# Tuning a nanobody against a MoaD/ThiS family protein

The target is a bacterial MoaD/ThiS family protein: MLTVRLTPHLKRFFPVPDEVQVDATTLPEMVQRLDDLWPGLGFYVVDERGALRENVAIWVDGTRLLDRSRFGEPVRDGAVVHVMQALSGG

The starting nanobody, numbered sequentially along its chain: QVQLVESGGGLVQAGGSLRLSCAASGFTSRQAVHHWYRQAPGKEREWVAAIIWITGKPHYADSVKGRFTISRDNAKNTVYLQMNSLKPEDTAVYYCNVLEYDSYGEIYEYWGQGTQVTVSS

Backbone model:
């Protein structure tokens, strides 16, 4: 079970809470659970191939995921995950 | 520029069926989710159903589960809403909506003009 914190920007398009608990053991699984709850939300985080978007930052228990090749690795039960998208100019 | 045109609305007796279509043009991204919403006079707009374009995975509001089916035709860039076992409370203007994502995941929202569905008792 993961606690997921999403940016308020998403509230414009999805009725998401500030945080949600999802039953997942990996970050890709977490994304799928979010998409099941709010159809289309998964594309905020991953592209159509399931790859983490270059401009998306993820923290797991306060530690930033720096090596993006580790996106698919297991995450501890009870971890807190923050998902943020870097702001584009304009 | 994405443009959405709904069709298939009309007058039908309770228990009847209608099939709505949403034809999309100018669509350039495979990363999209299509929604149907409806709005009855004097009421808030209500989410009805969604389909993830690339996978075809459908989602439904509890009020329509088992009666409505959303589907898509890739070749025609068209989304369908098959509405069976219609009730007077399904009477509303039905709107097609698309959220299209660019390569950065930025969301662009498009709406159709709506199609009237009237269910008489």
């Amino acid at each position: 079970m993961l606690t997921v914190r999403l940016t308020p920007h998403l509230k414009r398009f999805f009725p998401v809470p500030d945080e949600v608990q999802v039953d997942a053991t990996t970050l890709p699984e977490m994304v799928q659970r979010l998409d099941d709850l709010w159809p289309g939300l998964g594309f905020y985080v991953v592209d159509e191939r399931g790859a983490l978007r270059e401009n998306v930052a993820i923290w797991v228990d306060g530690t930033r995921l720096l090596d993006r090749s580790r996106f698919g690795e297991p995450v501890r039960d009870g971890a807190v995950v923050h998902v943020m998208q870097a702001l584009s100019g304009g | 520029q994405v443009q959405l045109v709904e069709s298939g609305g009309g007058l039908v007796q309770a228990g009847g069926s209608l099939r709505l279509s949403c034809a999309a043009s100018g669509f350039t991204s495979r990363q999209a989710v299509h929604h149907w919403y409806r709005q009855a006079p004097g009421k808030e707009r209500e989410w009805v159903a969604a389909i993830i374009w690339i996978t075809g995975k459908p989602h439904y509001a509890d009020s329509v589960k088992g009666r409505f089916t959303i589907s898509r035709d890739n070749a025609k860039n068209t989304v369908y809403l098959q509405m069976n076992s219609l009730k007077p409370e399904d009477t509303a203007v039905y709107y097609c909506n698309v959220l299209e994502y660019d390569s950065y995941g930025e969301i662009y929202e498009y709406w159709g003009q709506g199609t009237q569905v009237t269910v008489s008792s």

All structures and binding outcomes here are computer predictions, not measurements.

## 1. Q31R/Y104S

In the nanobody's CDR1, Q31 rests against target F43, D47 and E48 and hydrogen-bonds to E48 and R53. In CDR3, Y104 bonds through its backbone to target N55 and Q85.

Predicted affinity decreases, and the starting design remains the current lead. No reliable pose emerges, though an arginine beside the target's R53 could be repelled.

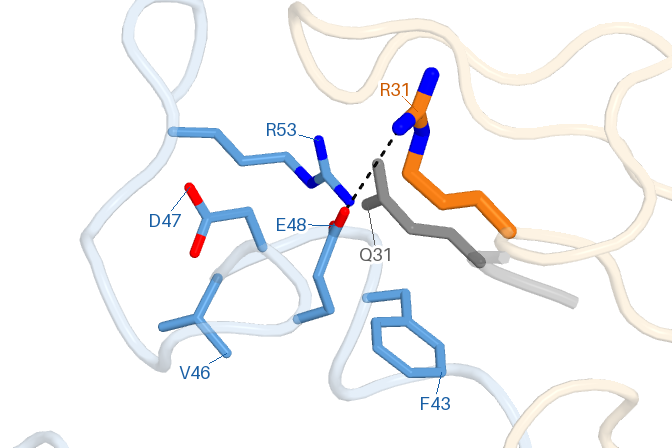
Q31R near target F43, D47, E48 and R53, with the old side chain gray, the new one orange and target residues blue. The close-ups each come from a single predicted structure, whose polar contacts are dashed; the description keeps to bonds found in a majority of the models.

## 2. Q31E/A32K

Q31 changes again, along with its neighbor A32, which only grazes target F43.

The modelled interaction gets stronger, and this becomes the current lead. E31 keeps the packing, bonds to the backbone of target E48 and forms a salt bridge with R53. That charge pair plausibly outweighs sitting near the acidic E48. K32 still hardly meets the target, but its contribution cannot be separated.

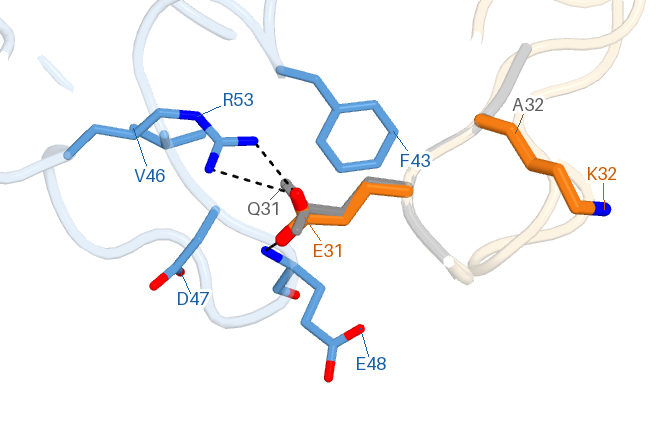
Q31E/A32K beside target F43, D47, E48 and R53.

## 3. Y101Q/Y104D

Two CDR3 tyrosines are replaced. Y101 lies against target F43 and bonds to the G40 backbone, while Y104 holds N55 and Q85.

This variant is expected to be a weaker binder. The nanobody shifts, leaving Q101 against target Y44 and D104 brushing the target's tail. In CDR1, R30 loses its salt bridge to target E48. Glutamine probably cannot replace the ring's broad surface.

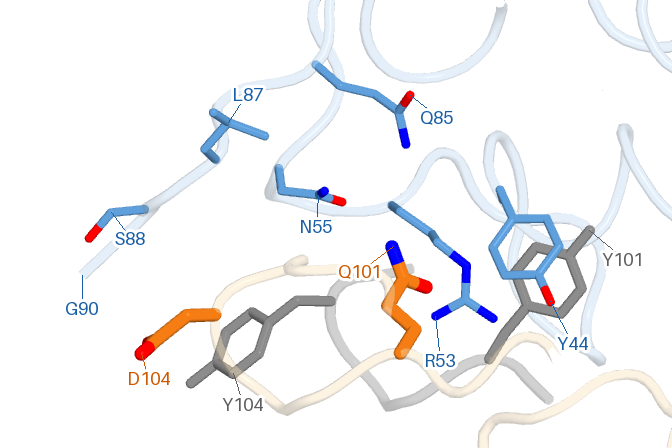
Y101Q/Y104D with target Y44, R53, N55 and Q85.

## 4. K32V/H35E

These CDR1 residues make only glancing contact, K32 with target F43 and H35 with P39.

Predicted affinity falls sharply, and the model finds no dependable pose. Such light contacts do not explain the loss, although burying a charge beside a nonpolar proline could be costly.

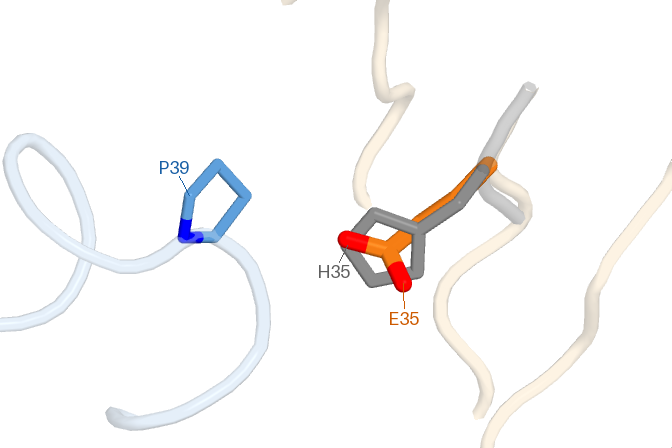
H35E near target P39, overlaid on the earlier design's pose.

## 5. E31Q/V33F

E31, the partner of target R53, reverts to glutamine. Nearby V33, which sits against target P39 and G40, becomes aromatic.

The variant is far inferior by the score, with no trustworthy pose. It gives up a salt bridge and may also force a large ring into a valine-sized space.

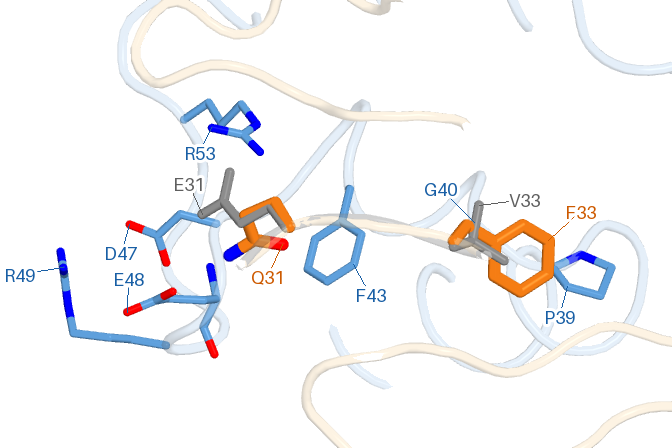
E31Q/V33F overlaid on the earlier pose, near target P39, G40, F43 and R53.

## 6. V33F/Y104S

The same change over target P39 and G40 is now paired with shrinking Y104, which lies against target N55.

The modelled interaction gets much weaker, again without a settled pose. Two large losses sharing F33 suggest crowding, though neither tests it alone.

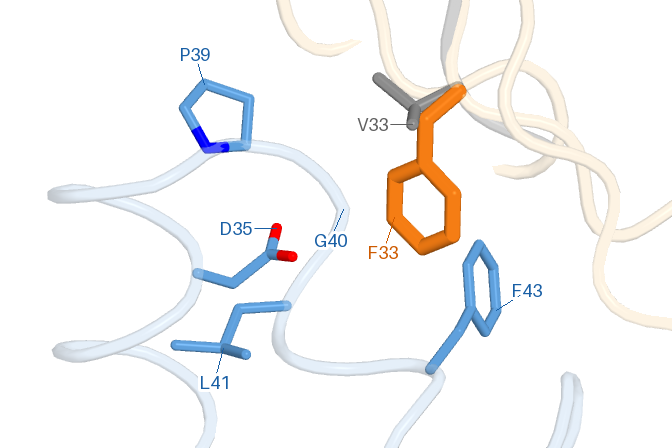
V33F overlaid on the earlier pose, beside target P39, G40 and F43.

## 7. I52N/S103Q

In CDR2, I52 touches target P39 and F43. In CDR3, S103 makes a backbone hydrogen bond to target R53.

Predicted affinity increases greatly, making this the current lead. N52 keeps F43 but leaves P39, and Q103 retains the backbone bond. Nanobody H35 now bonds to the P39 backbone, V33 moves from P39 to F43, and I107 reaches target F14. Asparagine may let the surfaces settle more closely, but either mutation could be responsible.

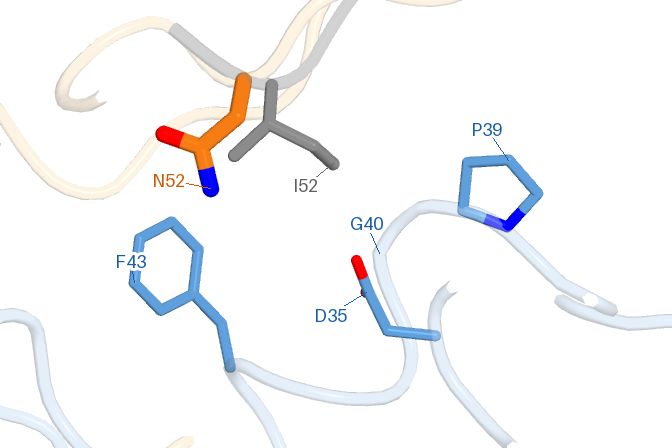
I52N with target P39, G40 and F43.

## 8. V33N/Y104S

V33, now against target G40 and F43, turns polar, while Y104 loses its ring beside target N55.

A much weaker binder is expected. N33 hydrogen-bonds to target Y44 and the G40 backbone, but the pose shifts. S104 loses N55, E31 loses E48, and H35 loses its bond to P39. The new bonds apparently do not pay for the displaced ones.

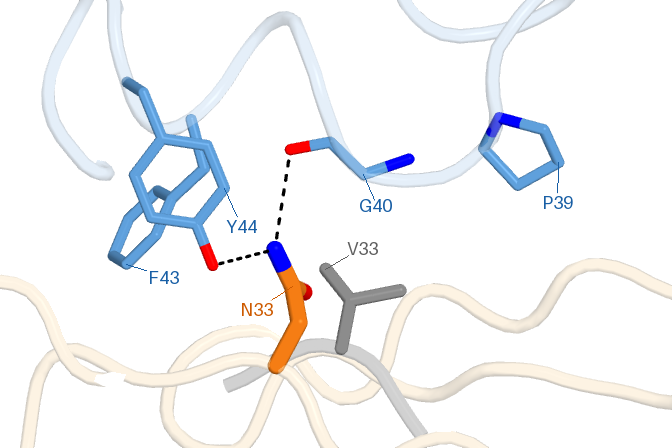
V33N among target P39, G40, F43 and Y44.

## 9. V33I/G105L

V33 gains one carbon over target G40 and F43. CDR3's G105, which skims target F43, Y44, R53 and Q85, gains a branched side chain.

Predicted affinity drops steeply, and no pose is convincing. Either site may lack room, or the loop may need glycine's flexibility.

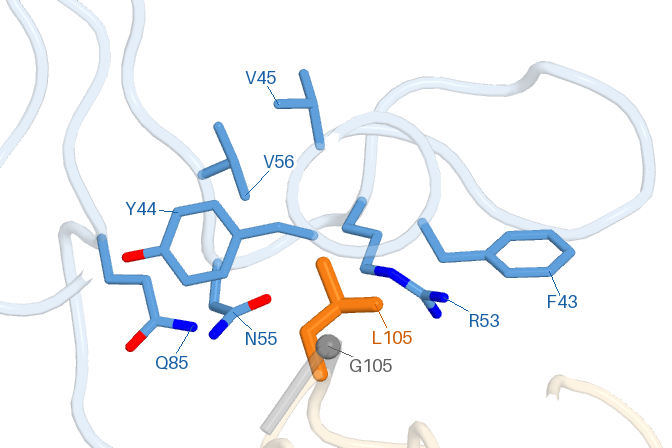
G105L overlaid on the earlier pose, near target F43, Y44, R53 and N55.

## 10. N52L/Y104V

N52, against target F43, and Y104, against N55, both become aliphatic.

By the score, this is far inferior. V104 keeps the backbone bond to N55, but L52 moves onto P39. The contacts gained in variant 7 disappear: V33 with F43, H35 with the P39 backbone, and I107 with F14. This reversal suggests that a greasy, branched residue at 52 favors the earlier fit.

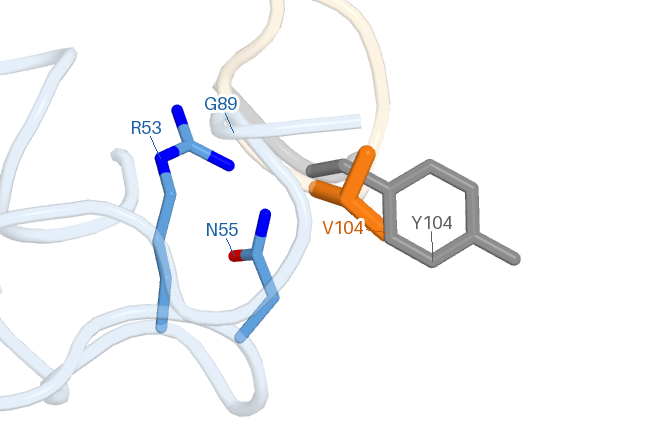
Y104V beside target R53 and N55.

## 11. R30K/G105H

R30 forms a salt bridge with target E48, and G105 lies lightly against the F43, Y44 and R53 patch.

The modelled interaction weakens greatly. K30 keeps the charge but finds no lasting partner. H105 presses on target Y44, N55 and V56, while nanobody D102 and Q103 lose their backbone bonds to R53. The added ring probably pushes CDR3 out of place.

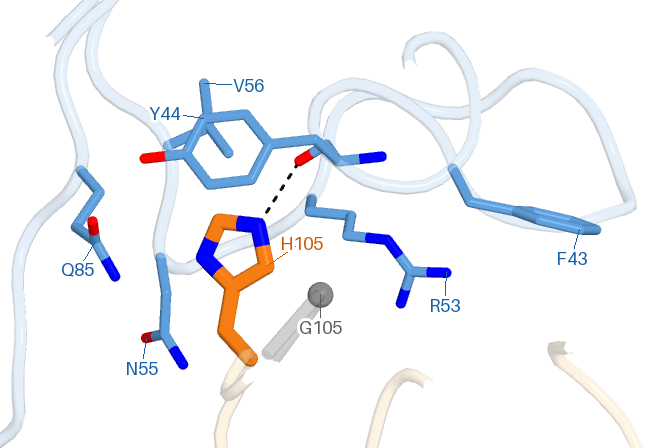
G105H with target Y44, R53, N55 and V56.

## 12. Y101R/G105P

Y101 covers target G40, F43 and Y44 and bonds to the G40 backbone. Flexible G105, at the edge of that patch, becomes rigid proline.

Predicted affinity decreases sharply. In a shifted pose, R101 touches F43 and bonds to the target's V46 backbone, and P105 makes a backbone bond to R53. E31 loses its salt bridge to R53, so reshaping CDR3 appears to cost contacts in CDR1 too.

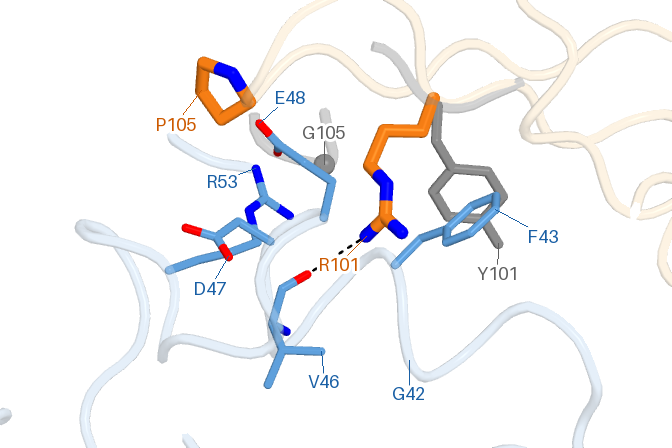
Y101R/G105P near target F43, V46 and R53, with the old binder overlaid on the new pose.

## 13. R30L/Y101W

R30, paired with target E48, loses its charge, and Y101's ring over target G40, F43 and Y44 grows larger.

This is expected to be a far weaker binder, and its pose is uncertain. Leucine cannot form the salt bridge, and tryptophan lacks the hydroxyl that likely bonds to G40.

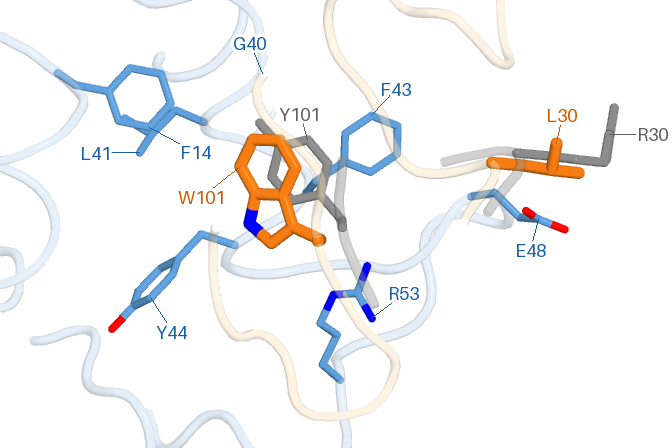
R30L/Y101W with target G40, F43, Y44 and E48.

## 14. E31N/Y104I

E31 touches target F43 and E48 and pairs with R53, while Y104 holds N55.

The modelled interaction is much weaker. I104 preserves the backbone bond to N55, but the shorter, neutral N31 manages only a hydrogen bond to E48. Nanobody D102 also lets go of R53. Weakening the hold on that arginine is a likely cause.

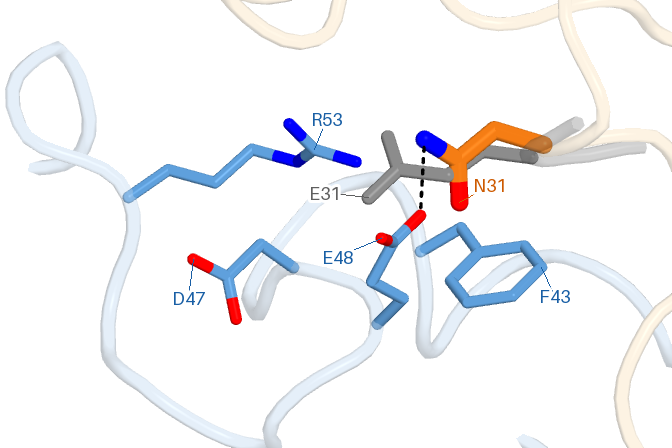
E31N near target F43, E48 and R53.

## 15. I54V/Y104S

Two side chains shrink: CDR2's I54, against target E48, and Y104, against N55.

Predicted affinity increases, and this variant becomes the current lead. V54 touches both F43 and E48, and S104 keeps the packing and backbone bond at N55. Nanobody E31 regains contact with target D47, while I107 loses F14.

The ring at 104 thus looks dispensable, fitting a bond made through the backbone. Earlier losses involving Y104S may have come from its partner mutations, although the background also differed.

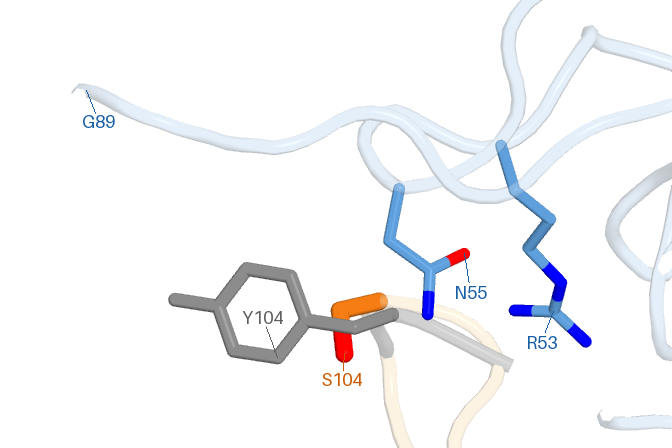
Y104S beside target R53 and N55.

## 16. L99F/G105N

In CDR3, L99 rests on target F14, and G105 brushes F43, Y44, R53 and N55.

The result is far inferior by the score and has no reliable pose. Leucine, histidine, proline and asparagine at 105 have all accompanied large losses. That suggests a need for glycine, though each came with a second mutation.

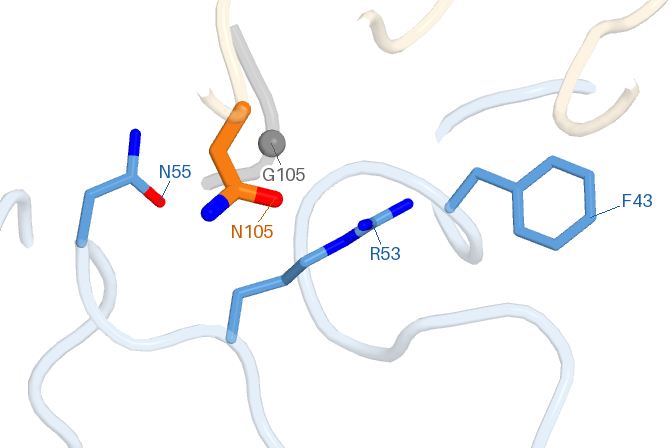
G105N overlaid on the earlier pose, near target F43, R53 and N55.

## 17. N52Y/H59R

Both mutations are in CDR2, where N52 touches target F43 and H59 touches D36 and P39.

Predicted affinity falls a long way, despite new contacts. Y52 bonds to target D35 and the G40 backbone and covers P39 and F43, while R59 forms salt bridges with D35 and D36. However, E31 loses its packing on F43 and D47. The larger side chains may prop the interface apart.

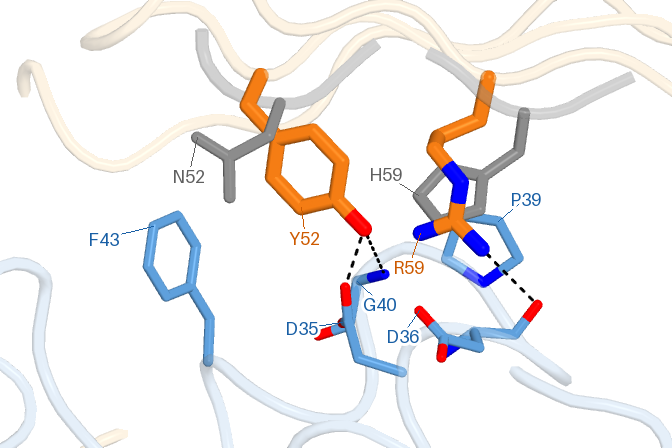
N52Y/H59R with target D35, D36, P39, G40 and F43.

## 18. V33N/Y101R

V33 and Y101 both cover target G40 and F43, and Y101 also reaches Y44.

The modelled interaction gets far weaker. N33 again bonds to Y44 and the G40 backbone. R101 bonds to target N55 but sits near the like-charged R53, and nanobody R30 loses E48. Polar contacts seem a poor exchange for covering F43.

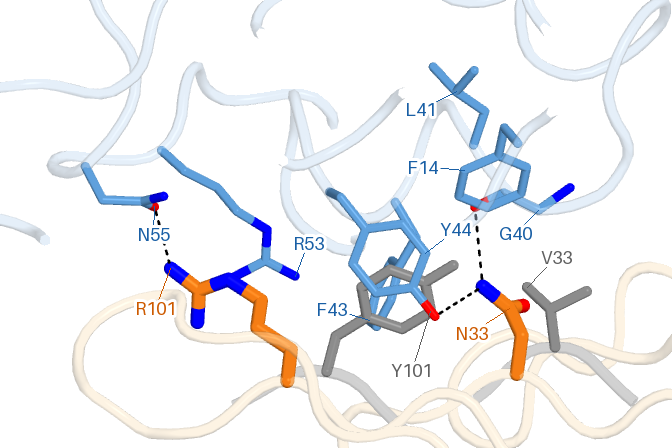
V33N/Y101R among target G40, F43, Y44, R53 and N55.

## What the predictions favor

The best design is variant 15, which carries Q31E/A32K/I52N/I54V/S103Q/Y104S. It has a confidently modelled interface and is expected to be a much stronger binder than the start.

Its sequence: QVQLVESGGGLVQAGGSLRLSCAASGFTSREKVHHWYRQAPGKEREWVAAINWVTGKPHYADSVKGRFTISRDNAKNTVYLQMNSLKPEDTAVYYCNVLEYDQSGEIYEYWGQGTQVTVSS

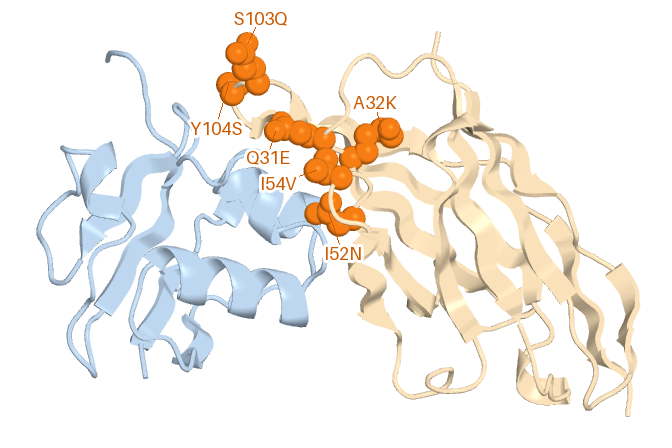
The final complex, with the target pale blue, the nanobody pale orange and the changed side chains as orange spheres.

The predictions favor a close fit around the target's P39, G40, F43 and Y44. On the nanobody, that means a small nonpolar V33, a compact polar N52, valine at 54, and Y101 to cover the aromatic patch and bond to G40. H35 holds the P39 backbone, while L99 and I107 supply greasy contacts with target F14 and F13.

Around this center, the favored design matches charges: nanobody R30 with target E48, E31 with R53, and K57 with D36. CDR3 positions 102 to 104 grip target R53 and N55 through their backbone, so serine suffices at 104, and glycine appears best left at 105.

The modelled results argue against bulk at 33, 52 or 105, a polar residue at 33, replacing Y101, and giving up the salt bridges at 30 and 31. Because mutations came in pairs, these are inferences, but new contacts repeatedly fail to make up for disturbing the existing fit.